The antibody Fv covered a patch of strands, loops and a helix edge on beta-hydroxyacyl-ACP dehydratase from an unclassified Nitrospirota bacterium. The light chain lay across strands bearing lysines and valines, while the heavy chain met a glycine-rich loop and the nearby helix.

Target sequence: MAGPAREGAALRARFQFPPEFIGFQGHFPQKKILPGVCQIQLVLSMLEKETLKQIALKEVVLAKYFSPVFPDEEIVCVIGDIGNGAGEHVLKAAISKGAAKVAELKLKVVLAGGKKA

Starting Fv: VH: EVQLQESGPSLVKPSQTLSLTCSVTGDSVTSFTWSWIRKFPGNKLEYMGYIFSSGSTYYHPSLKSRISITRDTSKNQYYLQLNSVTTEDTATYYCASGGGKVWGAGTTVTVSS VL: DIVLTQSPATLSVTPGDSVSLSCRASQSIDDDLHWYQQKSHESPRLLIKYANVLMSGIPSRFSGSGSGTDFTLSINSVETEDFGMYFCQQSEDDPETFGGGTKLEIK

Structure prediction before any mutation:
Amino acid sequence: MAGPAREGAALRARFQFPPEFIGFQGHFPQKKILPGVCQIQLVLSMLEKETLKQIALKEVVLAKYFSPVFPDEEIVCVIGDIGNGAGEHVLKAAISKGAAKVAELKLKVVLAGGKKA
Amino acid sequence: EVQLQESGPSLVKPSQTLSLTCSVTGDSVTSFTWSWIRKFPGNKLEYMGYIFSSGSTYYHPSLKSRISITRDTSKNQYYLQLNSVTTEDTATYYCASGGGKVWGAGTTVTVSS
Amino acid sequence: DIVLTQSPATLSVTPGDSVSLSCRASQSIDDDLHWYQQKSHESPRLLIKYANVLMSGIPSRFSGSGSGTDFTLSINSVETEDFGMYFCQQSEDDPETFGGGTKLEIK
């Protein structure tokens, strides 16, 4: 998957999860679906890669899931303007699969000092 | 904690160039996005533009022909240059973090003969 | 450009009153609407992001609602420190724009 890229103030990246991805274990035995918690973690990982800062999730203000994500499906995650500096930030992220909505997330995060290797 | 401070002249003559500096402490000027916003007499606020972590910029279309936003990573500062000013550029100028969480105190610039 | 129209222009109230401030967008901006407070001789202060997410350190008497084109900032039981200017700002489309503001003043 490609790393995040800036489009104006927004940050955009593509993701694809193979059937072996550990996040599918037990979710669900008859039909593998990417868990919502994995979708939140993907947003945090994009942010860590772009900012080179450690990110702590403080609150999930909103998580709406519209469509399941199956193995090998490509999804696009877009994070809107995240602001600057250390401390608490509110961000909005949208995940899509082609034209279909997958998720909408509003998160409170804390950007810590220190560089992520 | 992040702090921002504007500096520059308070009076500029028409047709001259307005140059302002924003000094950033508590974070790197190359981290996320930093912006310039101005407040006109009468309380109208306008985003003038921003500089992204990559160094690329976005400028308000009405200002694009005469605005420049740059930075100096060694001084941890970013800059506004606005060419060919008129009295309509009289405003309080703010530097701010992207997303609007942290603002400088603002500096009032009057454009007058 | 997306135009944000704030109403009323001025709102005169007594401390303890509950008030609502309106912001209307010229086209849908989903929930990409943010609220700022600016008191005399101060910089703007971010109150609410994305229509209804209260920023840390902002009193719980502030709340926001709306999506699409119609948005509201509500203050339950106005305190004396709440008087000042209030601006909405959209981040849906570039250039990002502000509303003209509502002045909240003591009656």

All structures and changes in binding came from computation, not experiment. Residues are numbered sequentially along each chain, and those of the antibody are marked heavy or light. Each design was built on the incumbent, the best so far, and compared with it.

The first design changed light aspartate 32, which formed a salt bridge with target Lys92, to tyrosine. It ranked lower than the starting Fv and was dropped. The complex could not be modelled reliably, but losing a negative charge beside the lysine was a plausible cost.

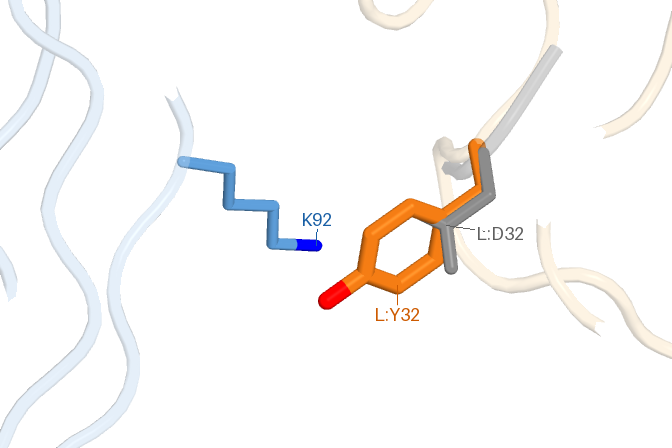
Light aspartate 32 (gray) to tyrosine (orange), with target Lys92 (blue). Dashes in these pictures mark polar contacts in a single prediction; a bond that most other predictions lack is treated as absent in the text.

Next came heavy glycine 98 to alanine and light aspartate 30 to serine. The glycine had hydrogen-bonded to target Asn84, backbone to backbone, and the aspartate had paired with target Lys92 while lying near target Glu104. Predicted affinity fell, and no dependable structure emerged. An added methyl group may have crowded the loop, or the salt bridge may have been missed.

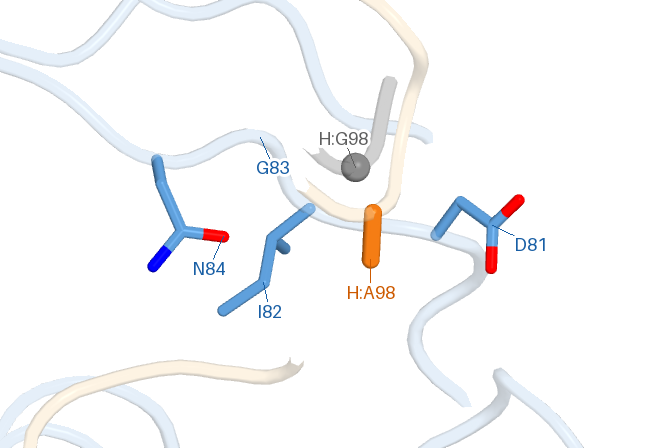
Heavy glycine 98 to alanine, with target Asp81, Ile82, Gly83 and Asn84.

Light aspartate 31 to tyrosine was paired with light asparagine 52 to glutamine. The aspartate had bridged target Lys92 and Lys106, and the asparagine had hydrogen-bonded to the latter. This design ranked far lower, with its placement uncertain. Removing an acid from between lysines was a likely cause, although the longer amide could have contributed.

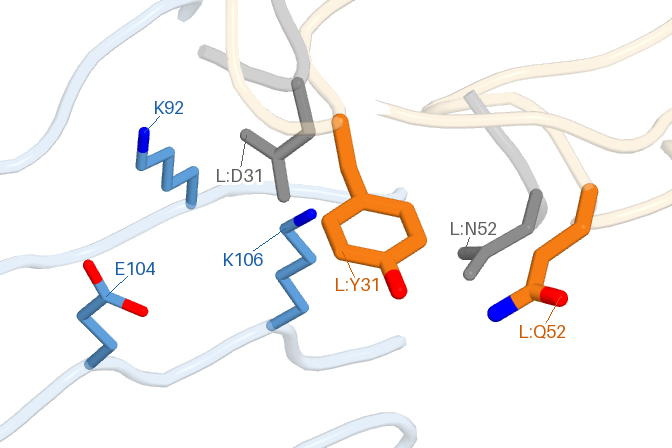
Light aspartate 31 to tyrosine and asparagine 52 to glutamine, with target Lys92, Glu104 and Lys106.

Another design changed heavy serine 31 to valine and heavy phenylalanine 52 to tyrosine. The serine had only grazed target Lys53 and Asn84, while the ring rested on target Gly8 and Ala9. The pair outperformed the starting Fv in silico and became the incumbent. Heavy Val31 hydrogen-bonded to target Asn84 through its backbone, heavy Tyr52 kept the ring contacts, and heavy Ser53 gained a hydrogen bond to target Arg6. These bonds may have outweighed packing lost at target Glu88, Val90 and Lys92, but neither substitution could be credited alone.

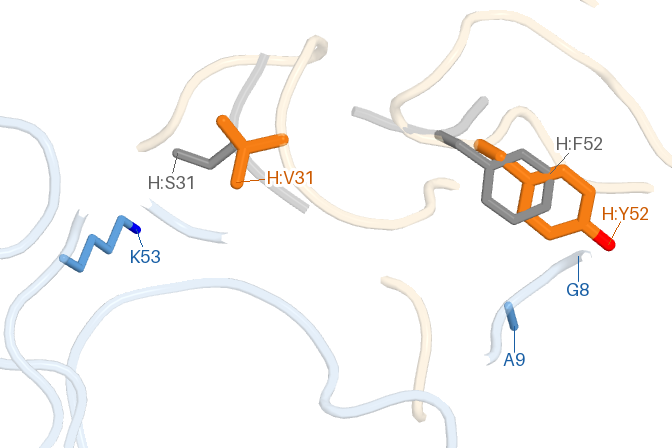
Heavy phenylalanine 52 to tyrosine and serine 31 to valine, with target Gly8, Ala9 and Lys53.

Heavy glycine 99, which brushed target Asp81 and Gly83, was then changed to aspartate, and light aspartate 30, a partner of target Lys92, to tryptophan. The combination was computed to be strongly unfavorable. No trustworthy pose was available, but placing an acid near target Asp81 while removing one from target Lys92 probably worsened the charge match at both sites.

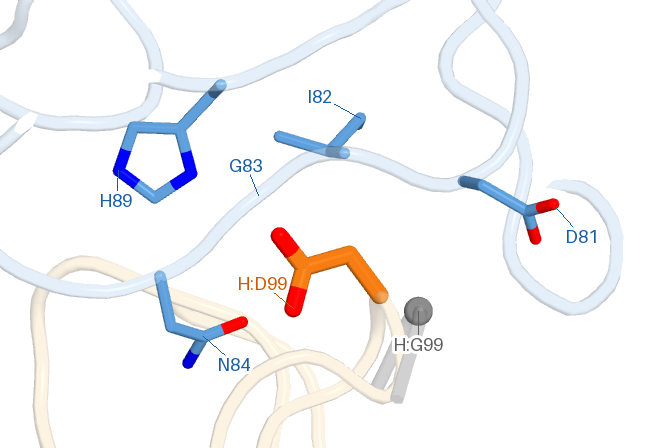
Heavy glycine 99 to aspartate, with target Asp81 through Asn84 and His89.

The following design took light asparagine 52 to glutamate and light glutamate 96 to tryptophan. By now the asparagine scarcely reached target Lys106, and the glutamate had no lasting contact. Predicted affinity rose, and both substitutions were kept. Light Glu52 formed a salt bridge with target Lys106, light Trp96 settled against target Ala9, and light Met55 regained contact with target Val90. Either the charge pairing or the added nonpolar surface could have supplied the gain.

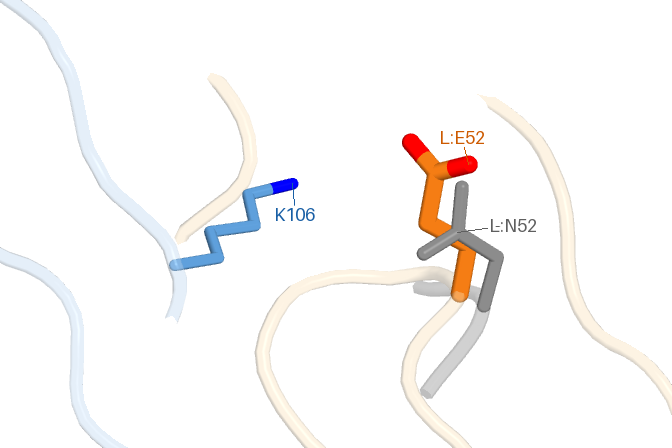
Light asparagine 52 to glutamate, with target Lys106.

Heavy phenylalanine 32 to aspartate came with light methionine 55 to isoleucine and light serine 56 to glutamine. The phenylalanine had nestled among target Thr51, Ile82, Gly83 and Asn84; the methionine had touched target Val90, and the serine target Glu88. The design underperformed by a wide margin in silico and could not be placed with confidence. Exchanging a well-packed ring for a small charged group seemed the likeliest cause, though it was not tested separately.

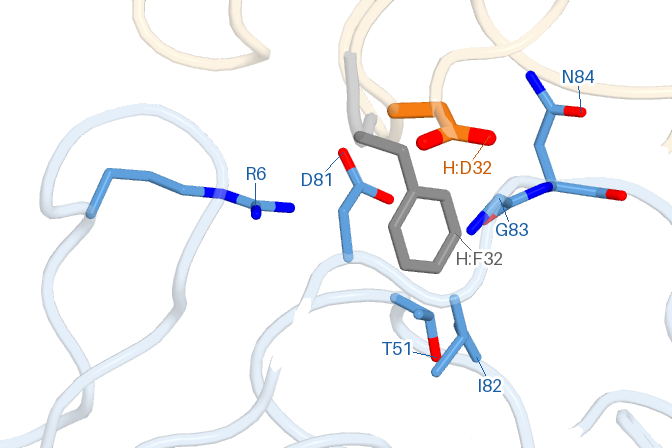
Heavy phenylalanine 32 to aspartate, overlaid on the earlier pose, with target Thr51 and Asp81 through Asn84.

In CDR-L2, light tyrosine 50 was changed to phenylalanine and light serine 56 to tyrosine. The original tyrosine had lain across target Val90, Leu91, Lys92 and Lys106, and the serine against target Glu88. Predicted affinity was essentially unchanged, so the incumbent stayed. Both new residues preserved that packing, suggesting that the ring mattered more than the hydroxyl at light position 50. Heavy-chain hydrogen bonds to target Asn84 and Ala86 appeared, perhaps offsetting losses that included the salt bridge from light Glu52.

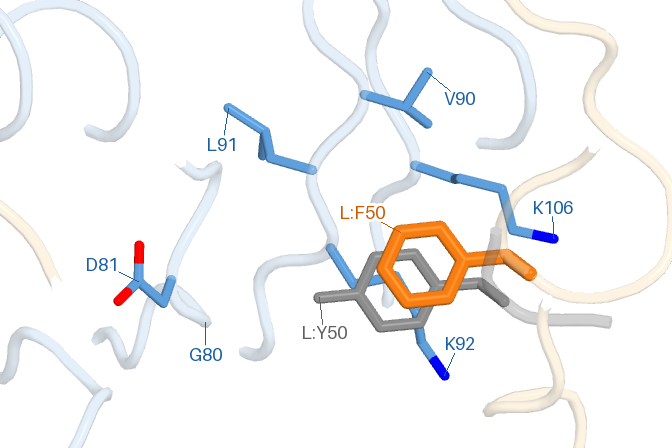
Light tyrosine 50 to phenylalanine, with target Val90, Leu91, Lys92 and Lys106.

The next design combined heavy glycine 26 to aspartate, heavy tyrosine 52 to glycine and light glutamate 52 to arginine. The glycine had no stable partner, the tyrosine had covered target Gly8 and Ala9, and the glutamate had paired with target Lys106. It ranked higher and became the incumbent. The new residues' own contacts did not explain this: neither heavy Asp26 nor heavy Gly52 engaged the target steadily, and light Arg52 put a like charge beside target Lys106. However, heavy Phe32 now reached target Leu47 and Glu50, and heavy Tyr50 reached target Gly8, so removing a ring may have let its neighbors fit better.

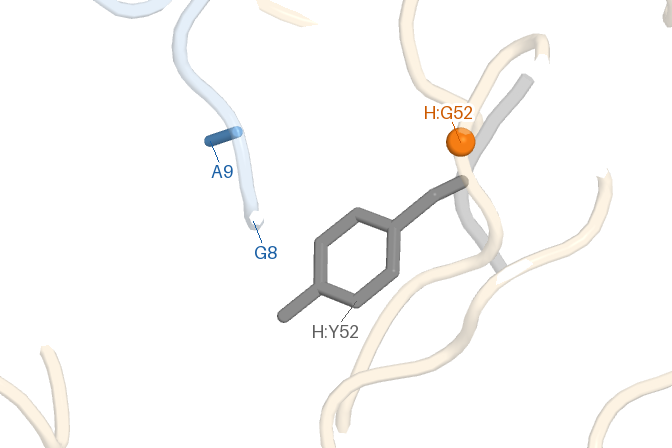
Heavy tyrosine 52 to glycine, with target Gly8 and Ala9.

Heavy aspartate 27 to tyrosine was tried with heavy tryptophan 34 to leucine. Both old residues had pressed against target Asn84, and the aspartate had also hydrogen-bonded to it and formed a salt bridge with target Lys53. Predicted affinity fell sharply. The new contacts were uncertain, but tyrosine could not replace the charge, and the smaller leucine may have supported CDR-H1 less well.

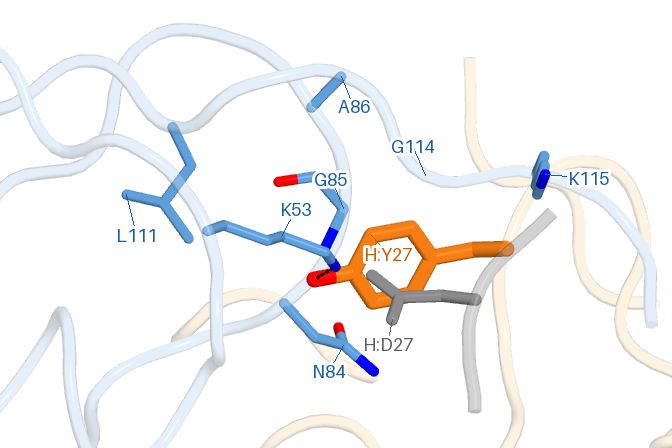
Heavy aspartate 27 to tyrosine, with target Lys53, Asn84, Gly85 and Ala86.

A further design returned heavy aspartate 26 to glycine and heavy glycine 52 to tyrosine, and changed light lysine 49 to arginine. Only the lysine, a framework residue, had a steady contact, with target Val90. The result ranked lower. Light Arg49 added hydrogen bonds to the backbone of target Asp81 and Val90, and heavy Tyr52 again covered target Gly8 and Ala9. Yet heavy Phe32 lost target Leu47 and Glu50, and heavy Asp27 its packing against target Asn84, which perhaps cost more than the new contacts gave.

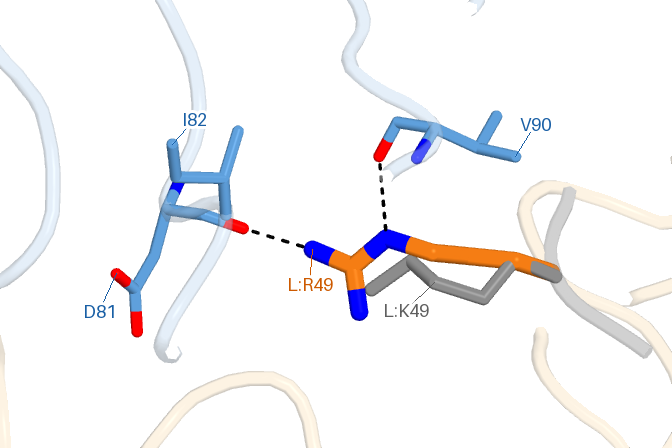
Light lysine 49 to arginine, with target Asp81, Ile82 and Val90.

Heavy glycine 52, which made no persistent contact, was then changed to tyrosine by itself. The substitution was computed to be unfavorable. The ring touched target Gly8 and Ala9, but heavy Tyr50 lost its packing on both and its hydrogen bond to the backbone of target Ala9. The tyrosines apparently competed for the same small patch, which heavy Tyr50 seemed to fit better.

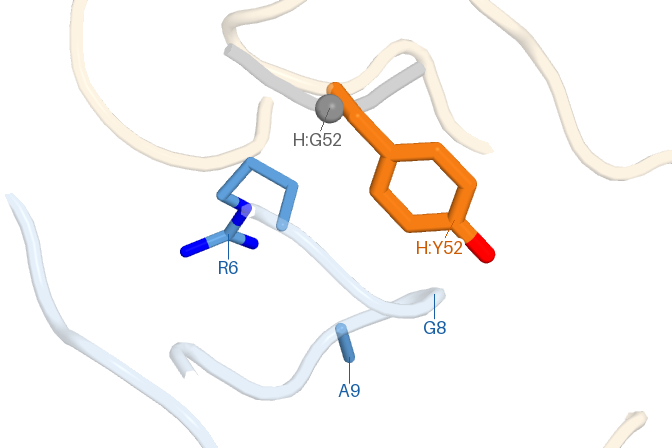
Heavy glycine 52 to tyrosine, with target Arg6, Gly8 and Ala9.

Heavy lysine 101 to leucine accompanied light tyrosine 50 to histidine. The lysine had hydrogen-bonded to the backbone of target Ala86 and Glu88, and the tyrosine had spanned target Val90, Leu91, Lys92 and Lys106. The design ranked far lower, and its binding mode was unresolved. Leucine has no side-chain hydrogen-bond donor and histidine offers a smaller, more polar ring, so either could have been responsible.

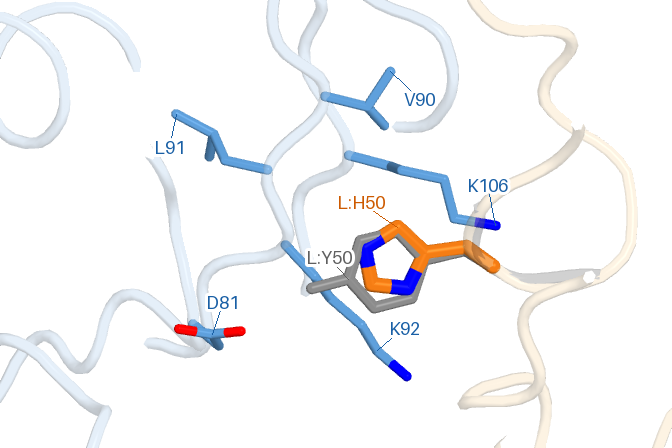
Light tyrosine 50 to histidine, overlaid on the earlier pose, with target Val90, Leu91, Lys92 and Lys106.

Light arginine 52, whose positive charge sat near target Lys106, was changed alone to tyrosine. Predicted affinity rose, making this the incumbent. Light Tyr52 both hydrogen-bonded to the lysine and lay against it. It probably relieved repulsion while suiting both the lysine's polar tip and its hydrocarbon stem.

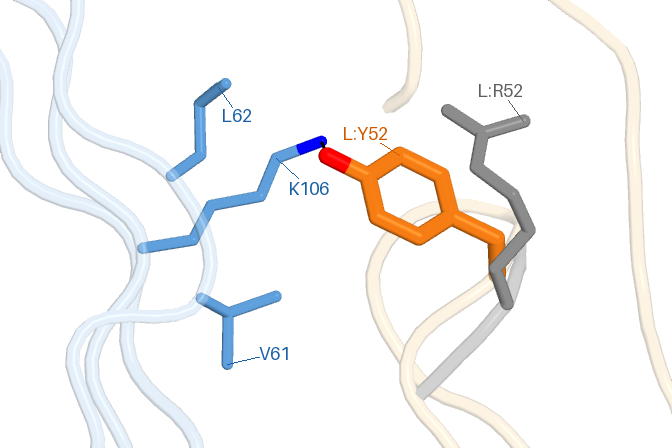
Light arginine 52 to tyrosine, with target Val61, Leu62 and Lys106.

Heavy aspartate 26 to glycine, heavy glycine 52 to tyrosine and light lysine 49 to arginine were repeated on this background. Again only the lysine had a steady partner, target Val90. The design underperformed in silico and was set aside. Light Arg49 hydrogen-bonded to the backbone of target Asp81, heavy Tyr52 met target Gly8 and Ala9, and heavy Ser53 bonded to target Arg6. Heavy Asp27, Val31 and Phe32 lost packing with target Asn84, Thr51 and Leu47 respectively, again suggesting a poorer seat for CDR-H1.

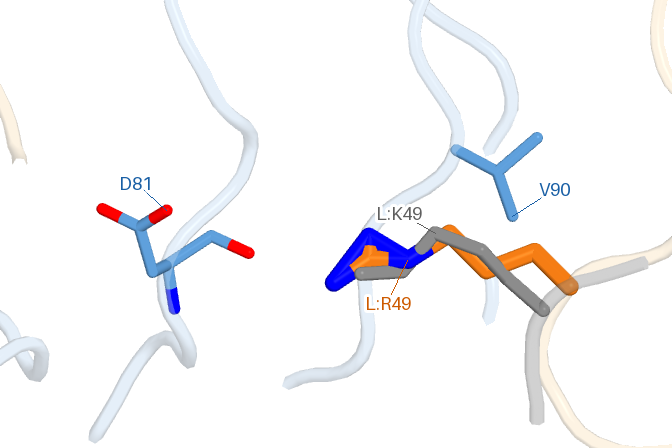
Light lysine 49 to arginine, with target Asp81 and Val90.

The best design overall carried heavy Asp26, Val31 and Gly52 with light Tyr52 and Trp96. It ranked far higher than the starting Fv, and its interface was modelled with confidence.

Final Fv: VH: EVQLQESGPSLVKPSQTLSLTCSVTDDSVTVFTWSWIRKFPGNKLEYMGYIGSSGSTYYHPSLKSRISITRDTSKNQYYLQLNSVTTEDTATYYCASGGGKVWGAGTTVTVSS VL: DIVLTQSPATLSVTPGDSVSLSCRASQSIDDDLHWYQQKSHESPRLLIKYAYVLMSGIPSRFSGSGSGTDFTLSINSVETEDFGMYFCQQSEDDPWTFGGGTKLEIK

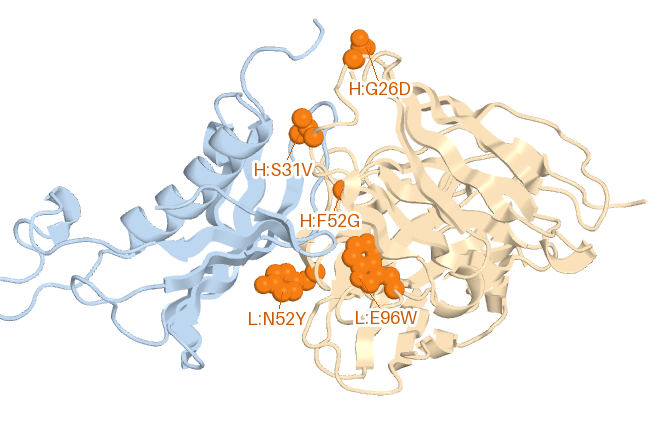
The final complex, with the target pale blue, the antibody pale orange and the substituted side chains as orange spheres.

On the strands, the predictions favored acids at light positions 30, 31 and 32 facing target Lys92 and Lys106, tyrosine or phenylalanine at light 50, and tyrosine over arginine at light 52. At the helix and glycine-rich loop, they favored keeping the ring of heavy Phe32, the charge of heavy Asp27, the glycines at heavy 98 and 99, and the hydrogen-bonding amine of heavy Lys101. Near target Gly8 and Ala9, they favored glycine at heavy 52, with heavy Tyr50 and light Trp96 supplying aromatic packing. Only the preferences at light 32, light 52 and heavy 52 were tested singly; the others were inferred from combined substitutions and modelled contacts. The changes to avoid, on these predictions, were removing acids that faced target lysines, putting new acids against the loop that begins near target Asp81, and adding bulk that gained a contact at a neighbor's expense.